Target, UPF0311 protein CWI75_13730 from Pseudomonadota: MTEIQTTRGVVPYPLHTRPLAILTAVLDEPHRLGATPVGERKCVPVRGGSIEGPRLSGRILSGGSDWAVTNAAGILELNVRLVIETHDGALINCEYLGMRHGPADAMAELAAGKAVDYRKIYFRIVPRFDTADPRYNWLNRMLAVGIGERLDAGPRYHIHEVL

Starting nanobody, numbered sequentially along the chain: EVQLLESGGGEVQPGGSLRLSCAASGFTFSEDHMSWYRQAPGKQREWVSTITTSGTTHYAESVKGRFTISRDNAKNTLYLQMSSLRAEDTAVYYCATRVVLSSLSGRSDIKYWGQGTLVTVKP

Predicted complex (target, then binder):
Amino acid sequence: MTEIQTTRGVVPYPLHTRPLAILTAVLDEPHRLGATPVGERKCVPVRGGSIEGPRLSGRILSGGSDWAVTNAAGILELNVRLVIETHDGALINCEYLGMRHGPADAMAELAAGKAVDYRKIYFRIVPRFDTADPRYNWLNRMLAVGIGERLDAGPRYHIHEVL
Amino acid sequence: EVQLLESGGGEVQPGGSLRLSCAASGFTFSEDHMSWYRQAPGKQREWVSTITTSGTTHYAESVKGRFTISRDNAKNTLYLQMSSLRAEDTAVYYCATRVVLSSLSGRSDIKYWGQGTLVTVKP
């Protein structure tokens, strides 16, 4: 990875990541609250889904939700809470904030329910994980970032561990 | 009513083989992951193996290479083929699944357990 060069300033330490998992959420019909003082609010229930990765695999339990708002600038702000059950029976809390925005034509395709090339939009999340299961205690001590895309049934996130 | 019924337990000598079955009813079997757990006397229940809806299998390190999980969606039956059995495999074996149920308060994921079948590997 090429280091950022500055001629007269502080150079940030390099940031490295590695792939963690792909998380796919299956959504139910949104509860649309409409325009509130903080923006256009909806609550989107999470029916289920999966997480797949070499160190973390399992499914998303029902009962989670995205308490989403589209702000005055047209940016979707995500606020998601869900629980993962791993293939070996651990329960992991997952919470992520994020944002999604893009050119008007790409956003119109999303509104029409069409799949959109992930490179055409800015869709990023910052997930946090915590668990009491000692097999997954390493999740309590890491930060992650993700790139989102929209599929027919809901979003899919390509999640990377920050090293 | 979700029901899980294990069978096939018994006594075996070390190095022997045994096949466990779990008959499932009351839910759409093909749509749920299925797992085996075990509990030895005086110990906590531990995970043994899981088979996903797509057929991907996962095993605890202690049983990898000796146990094989499989499912027959036409018969609503989960299997655990155990070979090269050791004394430390002595336990009550349970099948388990998590089923999504709809209720007045919405959807719930509820974990169900069978009653268990005893496997005894003689010392």
């Amino acid at each position: 990875m090429t280091e950022i060069q500055t001629t007269r300033g502080v150079v940030p330490y390099p940031l490295h990541t590695r792939p963690l998992a792909i998380l796919t959420a299956v959504l139910d019909e949104p509860h649309r609250l409409g325009a509130t003082p903080v923006g256009e609010r909806k609550c989107v229930p999470v029916r289920g889904g999966s997480i797949e990765g070499p160190r973390l695999s399992g499914r998303i339990l029902s009962g989670g939700s995205d308490w989403a708002v589209t702000n005055a600038a047209g940016i979707l702000e995500l606020n998601v809470r869900l629980v993962i059950e791993t293939h070996d029976g651990a329960l992991i809390n997952c919470e992520y904030l994020g944002m999604r925005h893009g050119p008007a034509d790409a956003m119109a395709e999303l509104a029409a329910g069409k799949a959109v090339d992930y490179r055409k939009i800015y869709f990023r999340i910052v997930p946090r994980f915590d668990t009491a299961d000692p097999r997954y205690n390493w999740l309590n001590r890491m930060l992650a970032v993700g790139i989102g895309e929209r599929l027919d049934a809901g979003p899919r996130y390509h999640i990377h561990e920050v090293l | 009513e979700v029901q899980l019924l294990e069978s096939g337990g018994g006594e075996v000598q070390p190095g022997g083989s045994l096949r466990l079955s779990c008959a499932a009813s009351g839910f759409t079997f093909s749509e749920d992951h299925m797992s085996w757990y075990r509990q030895a006397p005086g110990k906590q229940r531990e995970w043994v193996s899981t088979i996903t809806t797509s057929g991907t299998t996962h095993y605890a390190e202690s049983v990898k290479g000796r146990f094989t999980i499989s499912r027959d969606n036409a018969k609503n039956t989960l299997y655990l083929q155990m070979s090269s059995l050791r004394a430390e495999d002595t336990a009550v074996y349970y099948c388990a699944t998590r089923v999504v149920l709809s209720s007045l308060s919405g959807r719930s994921d509820i974990k169900y357990w069978g009653q268990g079948t005893l496997v005894t590997v003689k010392p």

All structures here are predicted, and every effect on binding is computed from them rather than measured.

## Design 1: H58G

The H58G variant is predicted to bind far less strongly than the starting nanobody, which remains the incumbent. The binder's H58, in CDR2, rests against target H87. Glycine leaves no side chain to do so, which may explain why no reliable binding pose emerges.

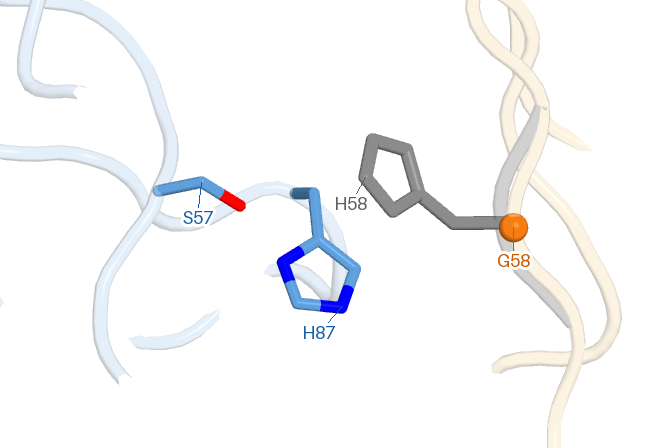
H58G laid onto the incumbent's pose near target S57 and H87, with the old side chain gray, the new residue orange and target residues blue. Here and below, any dashes link polar atoms that lie close in one sampled model; the text goes by what most predictions agree on, which may be fewer bonds.

## Design 2: H58Y+D109V

Set against the incumbent, H58Y+D109V is a much weaker predicted binder. Tyrosine keeps a ring at position 58, but valine cannot reproduce the hydrogen bonds from D109, in CDR3, to target S62. The variant's placement is uncertain, and neither mutation can be blamed alone.

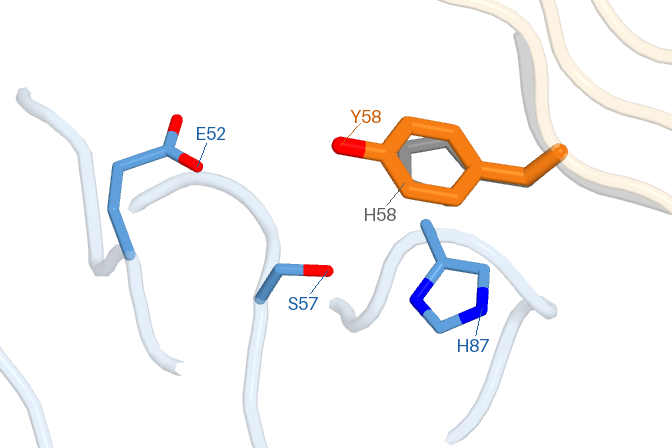
H58Y laid onto the incumbent's pose near target E52, S57 and H87.

## Design 3: H58D+R98N

With H58D+R98N, predicted binding falls steeply. The binder's R98, in CDR3, lies against target R59 and L61 and forms a salt bridge with target E85. Asparagine lacks its reach and charge, while aspartate removes the ring at 58. Either loss could matter.

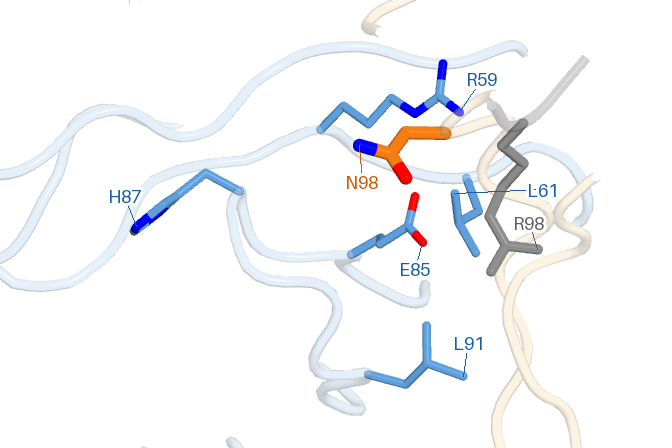
R98N on the incumbent's pose, with target R59, L61, E85 and H87.

## Design 4: T50N+R98D

The T50N+R98D variant is expected to bind less strongly than the incumbent. The binder's T50, in CDR2, hydrogen-bonds to the backbone of target H87. Asparagine may disturb that bond, and aspartate at 98 may repel target E85, though no dependable pose confirms either idea.

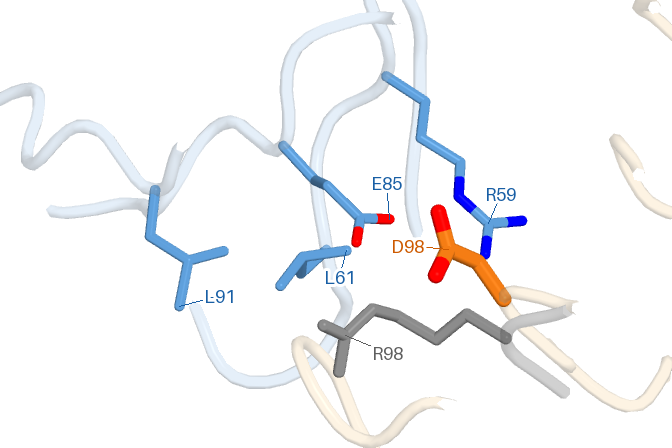
R98D on the incumbent's pose, with target R59, L61, E85 and L91.

## Design 5: T50N+K111H

Compared with the incumbent, T50N+K111H is modelled as a far weaker binder. Besides altering position 50, it replaces K111, another CDR3 salt-bridge partner of target E85. Histidine, shorter and mostly neutral, probably cannot sustain that pairing, but its share of the loss is unresolved.

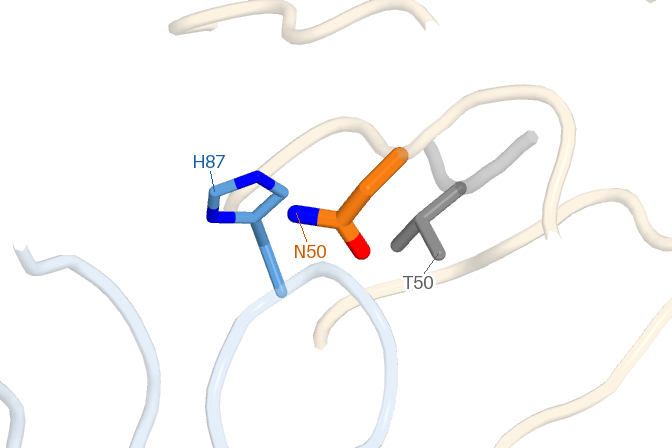
T50N beside target H87.

## Design 6: T50Q+H58T

Computed binding drops sharply with T50Q+H58T. Both original CDR2 residues touch target H87, one through a hydrogen bond and the other through packing. Lengthening the first while shrinking the second plausibly spoils the fit around this target loop.

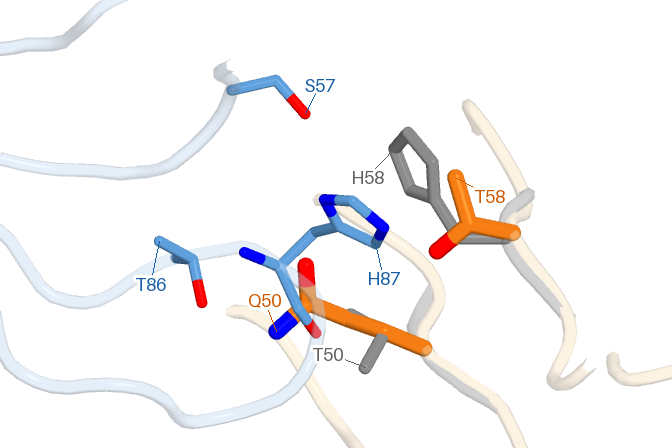
T50Q+H58T overlaid on the incumbent's pose near target S57, T86 and H87.

## Design 7: R98K

The R98K variant is predicted to bind much less strongly than the incumbent, and it cannot be placed with confidence. Lysine keeps the positive charge, so charge alone appears insufficient. Arginine's longer reach and flat guanidinium group may be what lets it pair with target E85 while lying against target L61.

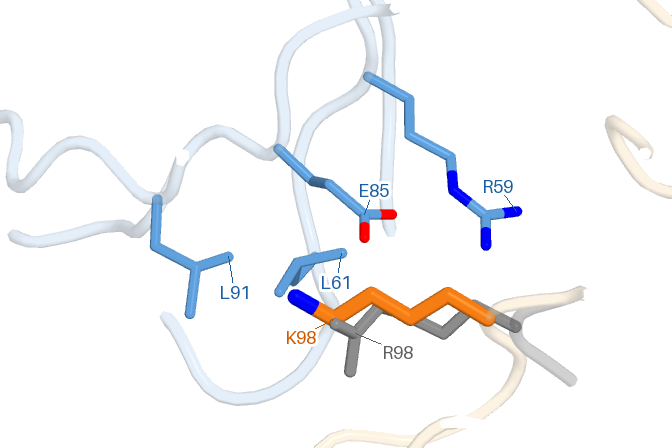
R98K overlaid on the incumbent's pose near target R59, L61, E85 and L91.

## Design 8: R98H+D109H

Next to the incumbent, R98H+D109H is a far weaker binder in the prediction. Histidine at 98 is unlikely to keep the salt bridge to target E85, and at 109 its ring may upset the hydrogen bonds to target S62.

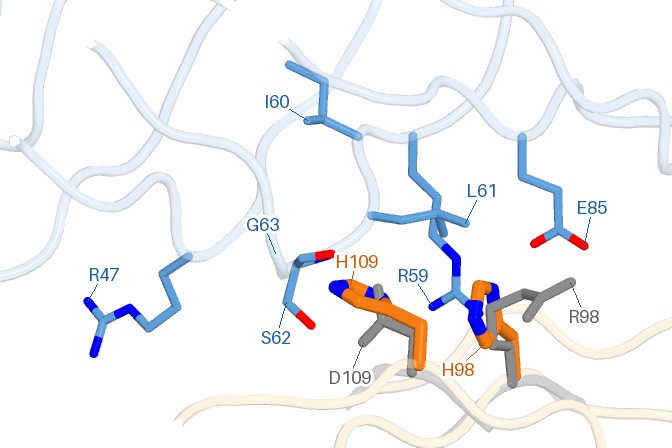
R98H+D109H on the incumbent's pose, with target residues including R59, L61, S62 and E85.

## Design 9: D109H

With D109H alone, predicted binding goes down. The binder's D109 nestles against target L61 and hydrogen-bonds to the backbone and side chain of target S62. Histidine is also polar, so its bulk or geometry is the likelier difficulty, although its pose is unsettled.

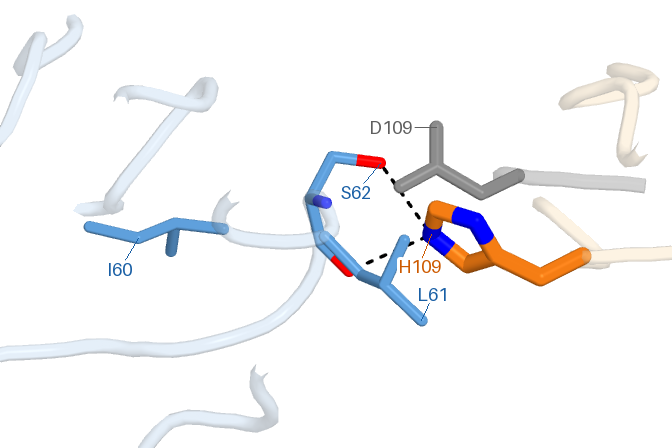
D109H beside target I60, L61 and S62.

## Design 10: H33R

The H33R variant is computed to bind far less strongly than the incumbent. The binder's H33, in CDR1, only grazes target R59, so lost contact hardly explains the result. Repulsion between the new arginine and target R59 is a possible cause.

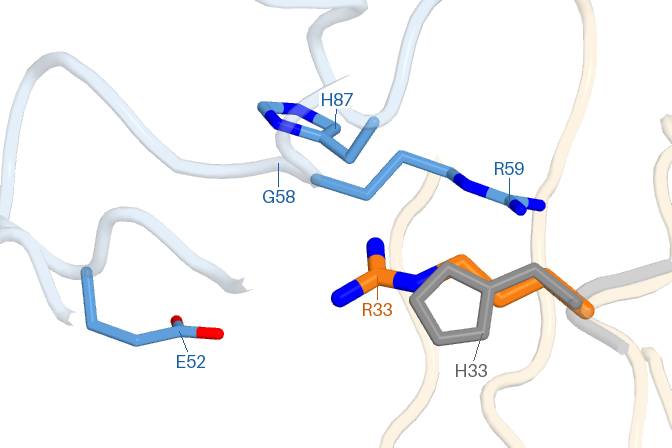
H33R near target E52, G58, R59 and H87.

## Design 11: H58Y+L104K

Set against the incumbent, H58Y+L104K is a stronger predicted binder, and both mutations carry forward. The binder's Y58 leans on target H87 as histidine did, while position 104, in CDR3, has no consistent target contact before or after. The larger ring may pack better, but the contacts do not establish which mutation helps. In hindsight, D109V is the likelier liability in design 2.

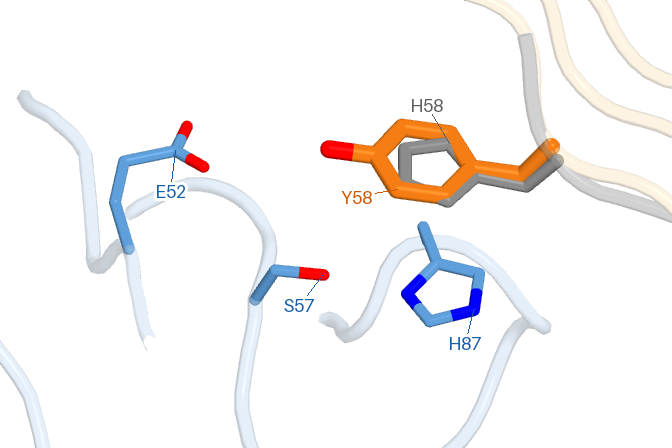
H58Y near target E52, S57 and H87.

## Design 12: D109N

Predicted binding goes up with D109N, which joins the incumbent. Asparagine keeps the packing against target L61 and the hydrogen bonds to target S62. Elsewhere, binder Y58 gains contact with target S57 and binder S108 hydrogen-bonds to target S62, while binder R107 stops packing against target R47. This target loop seems to prefer a neutral side chain of aspartate's size.

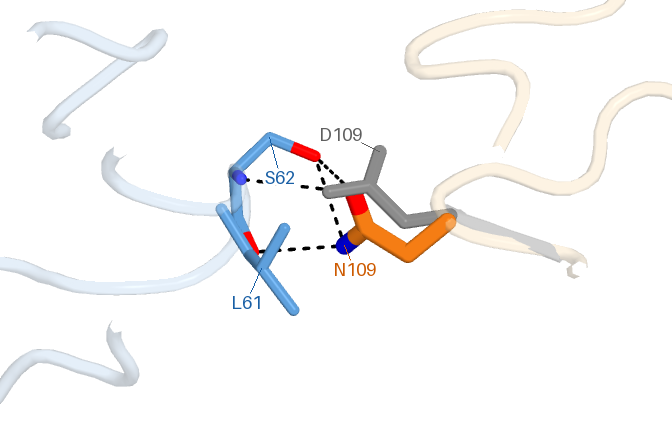
D109N beside target L61 and S62.

## Design 13: H33W+T52S

The H33W+T52S variant is expected to bind more strongly than the incumbent and replaces it. Where the binder's H33 had come to rest against target R59, tryptophan spans target G58, R59 and H87. Position 52, in CDR2, makes no lasting contact with either side chain, and the bond from binder S108 to target S62 disappears. The broad indole is the likelier contributor, although it is not tested alone.

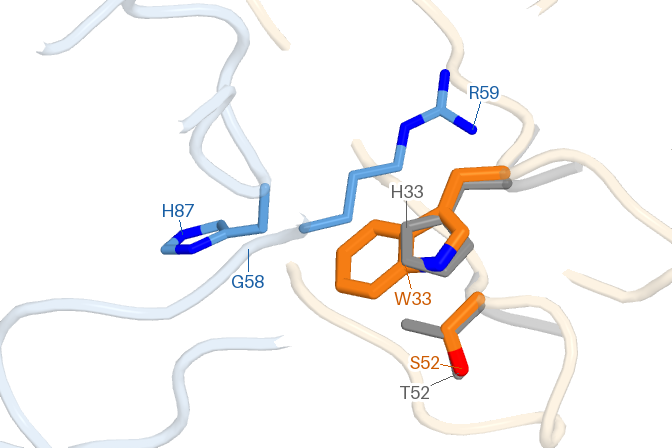
H33W+T52S with target G58, R59 and H87.

## Design 14: R98E

Compared with the incumbent, R98E is modelled as a much weaker binder. Glutamate retains the backbone hydrogen bond to target R59 and the packing against target L61 and E85, but the salt bridge gives way to neighboring negative charges. With the other contacts preserved, charge reversal is the probable cause.

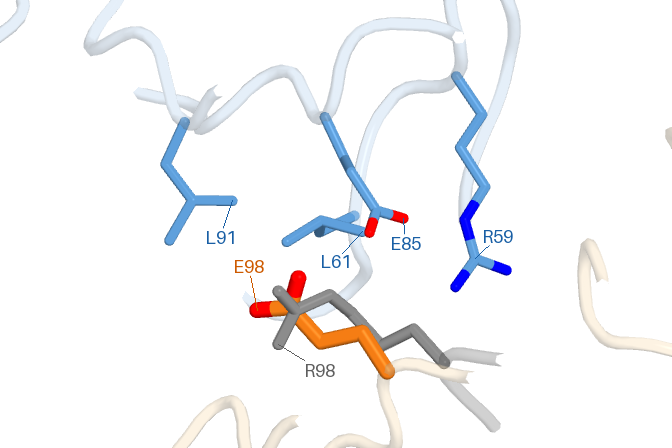
R98E among target R59, L61, E85 and L91.

## Design 15: W33L+R98V

With W33L+R98V, computed binding falls far below the incumbent's, and no convincing pose remains. Leucine offers less surface than tryptophan to target G58, R59 and H87, and valine cannot form a salt bridge with target E85. Their effects cannot be separated.

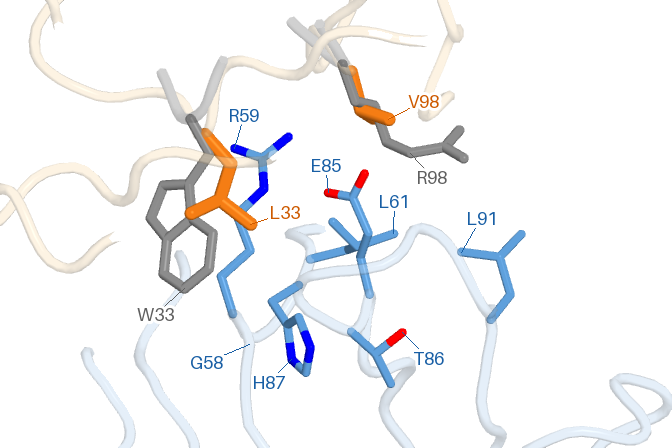
W33L+R98V with target residues including G58, R59, L61, E85 and H87.

## Design 16: V100E+N109D

The V100E+N109D variant is predicted to bind far less strongly than the incumbent. The binder's V100, in CDR3, merely brushes target R59 and S62. Glutamate there takes over the hydrogen bonding to target S62, while binder D109 loses steady contact and binder R98 gains packing against target L91. Aspartate at 109 engaged this loop in earlier designs, so the two acids may compete for it or repel each other.

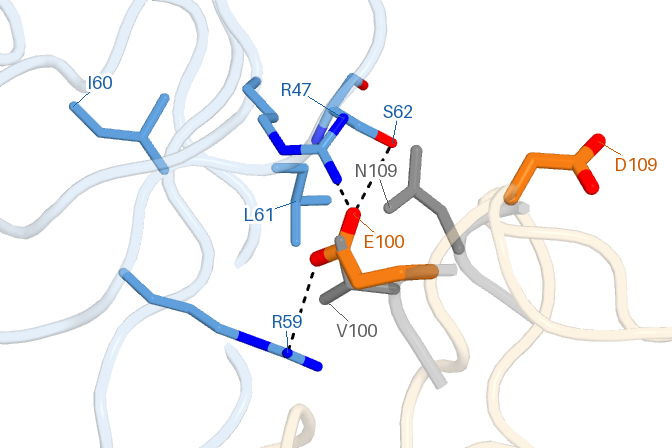
V100E+N109D with target residues including R59, L61 and S62.

## What the target asks of a binder

The best overall is design 13, which carries H33W+T52S+H58Y+L104K+D109N and is predicted to bind far more strongly than the starting nanobody.

Its sequence: EVQLLESGGGEVQPGGSLRLSCAASGFTFSEDWMSWYRQAPGKQREWVSTISTSGTTYYAESVKGRFTISRDNAKNTLYLQMSSLRAEDTAVYYCATRVVLSSKSGRSNIKYWGQGTLVTVKP

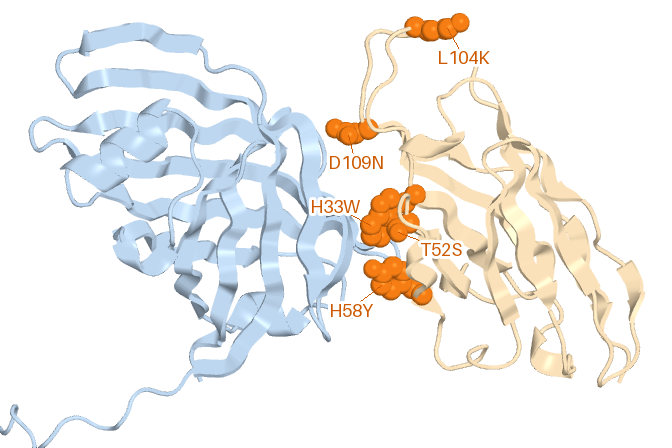
The final complex, with the target pale blue, the binder pale orange and side chains that differ from the start as orange spheres.

The predictions favor a binder that surrounds target H87 with aromatic side chains. Binder W33, W47 and Y58 provide them, while W47 and the small, polar T50 hydrogen-bond to that histidine's backbone. On the target's strands, they favor complementary charges: binder D32 against target R59, and binder R98 and K111 against target E85. The roles of D32 and W47 rest on modelled contacts alone. At the target's L61 and S62, the preferred partner is a compact, neutral hydrogen bonder, asparagine at binder position 109.

The predictions argue against replacing binder R98, even with lysine, and against removing the ring at 58, placing arginine at 33 or histidine at 109, or combining acidic side chains at 100 and 109.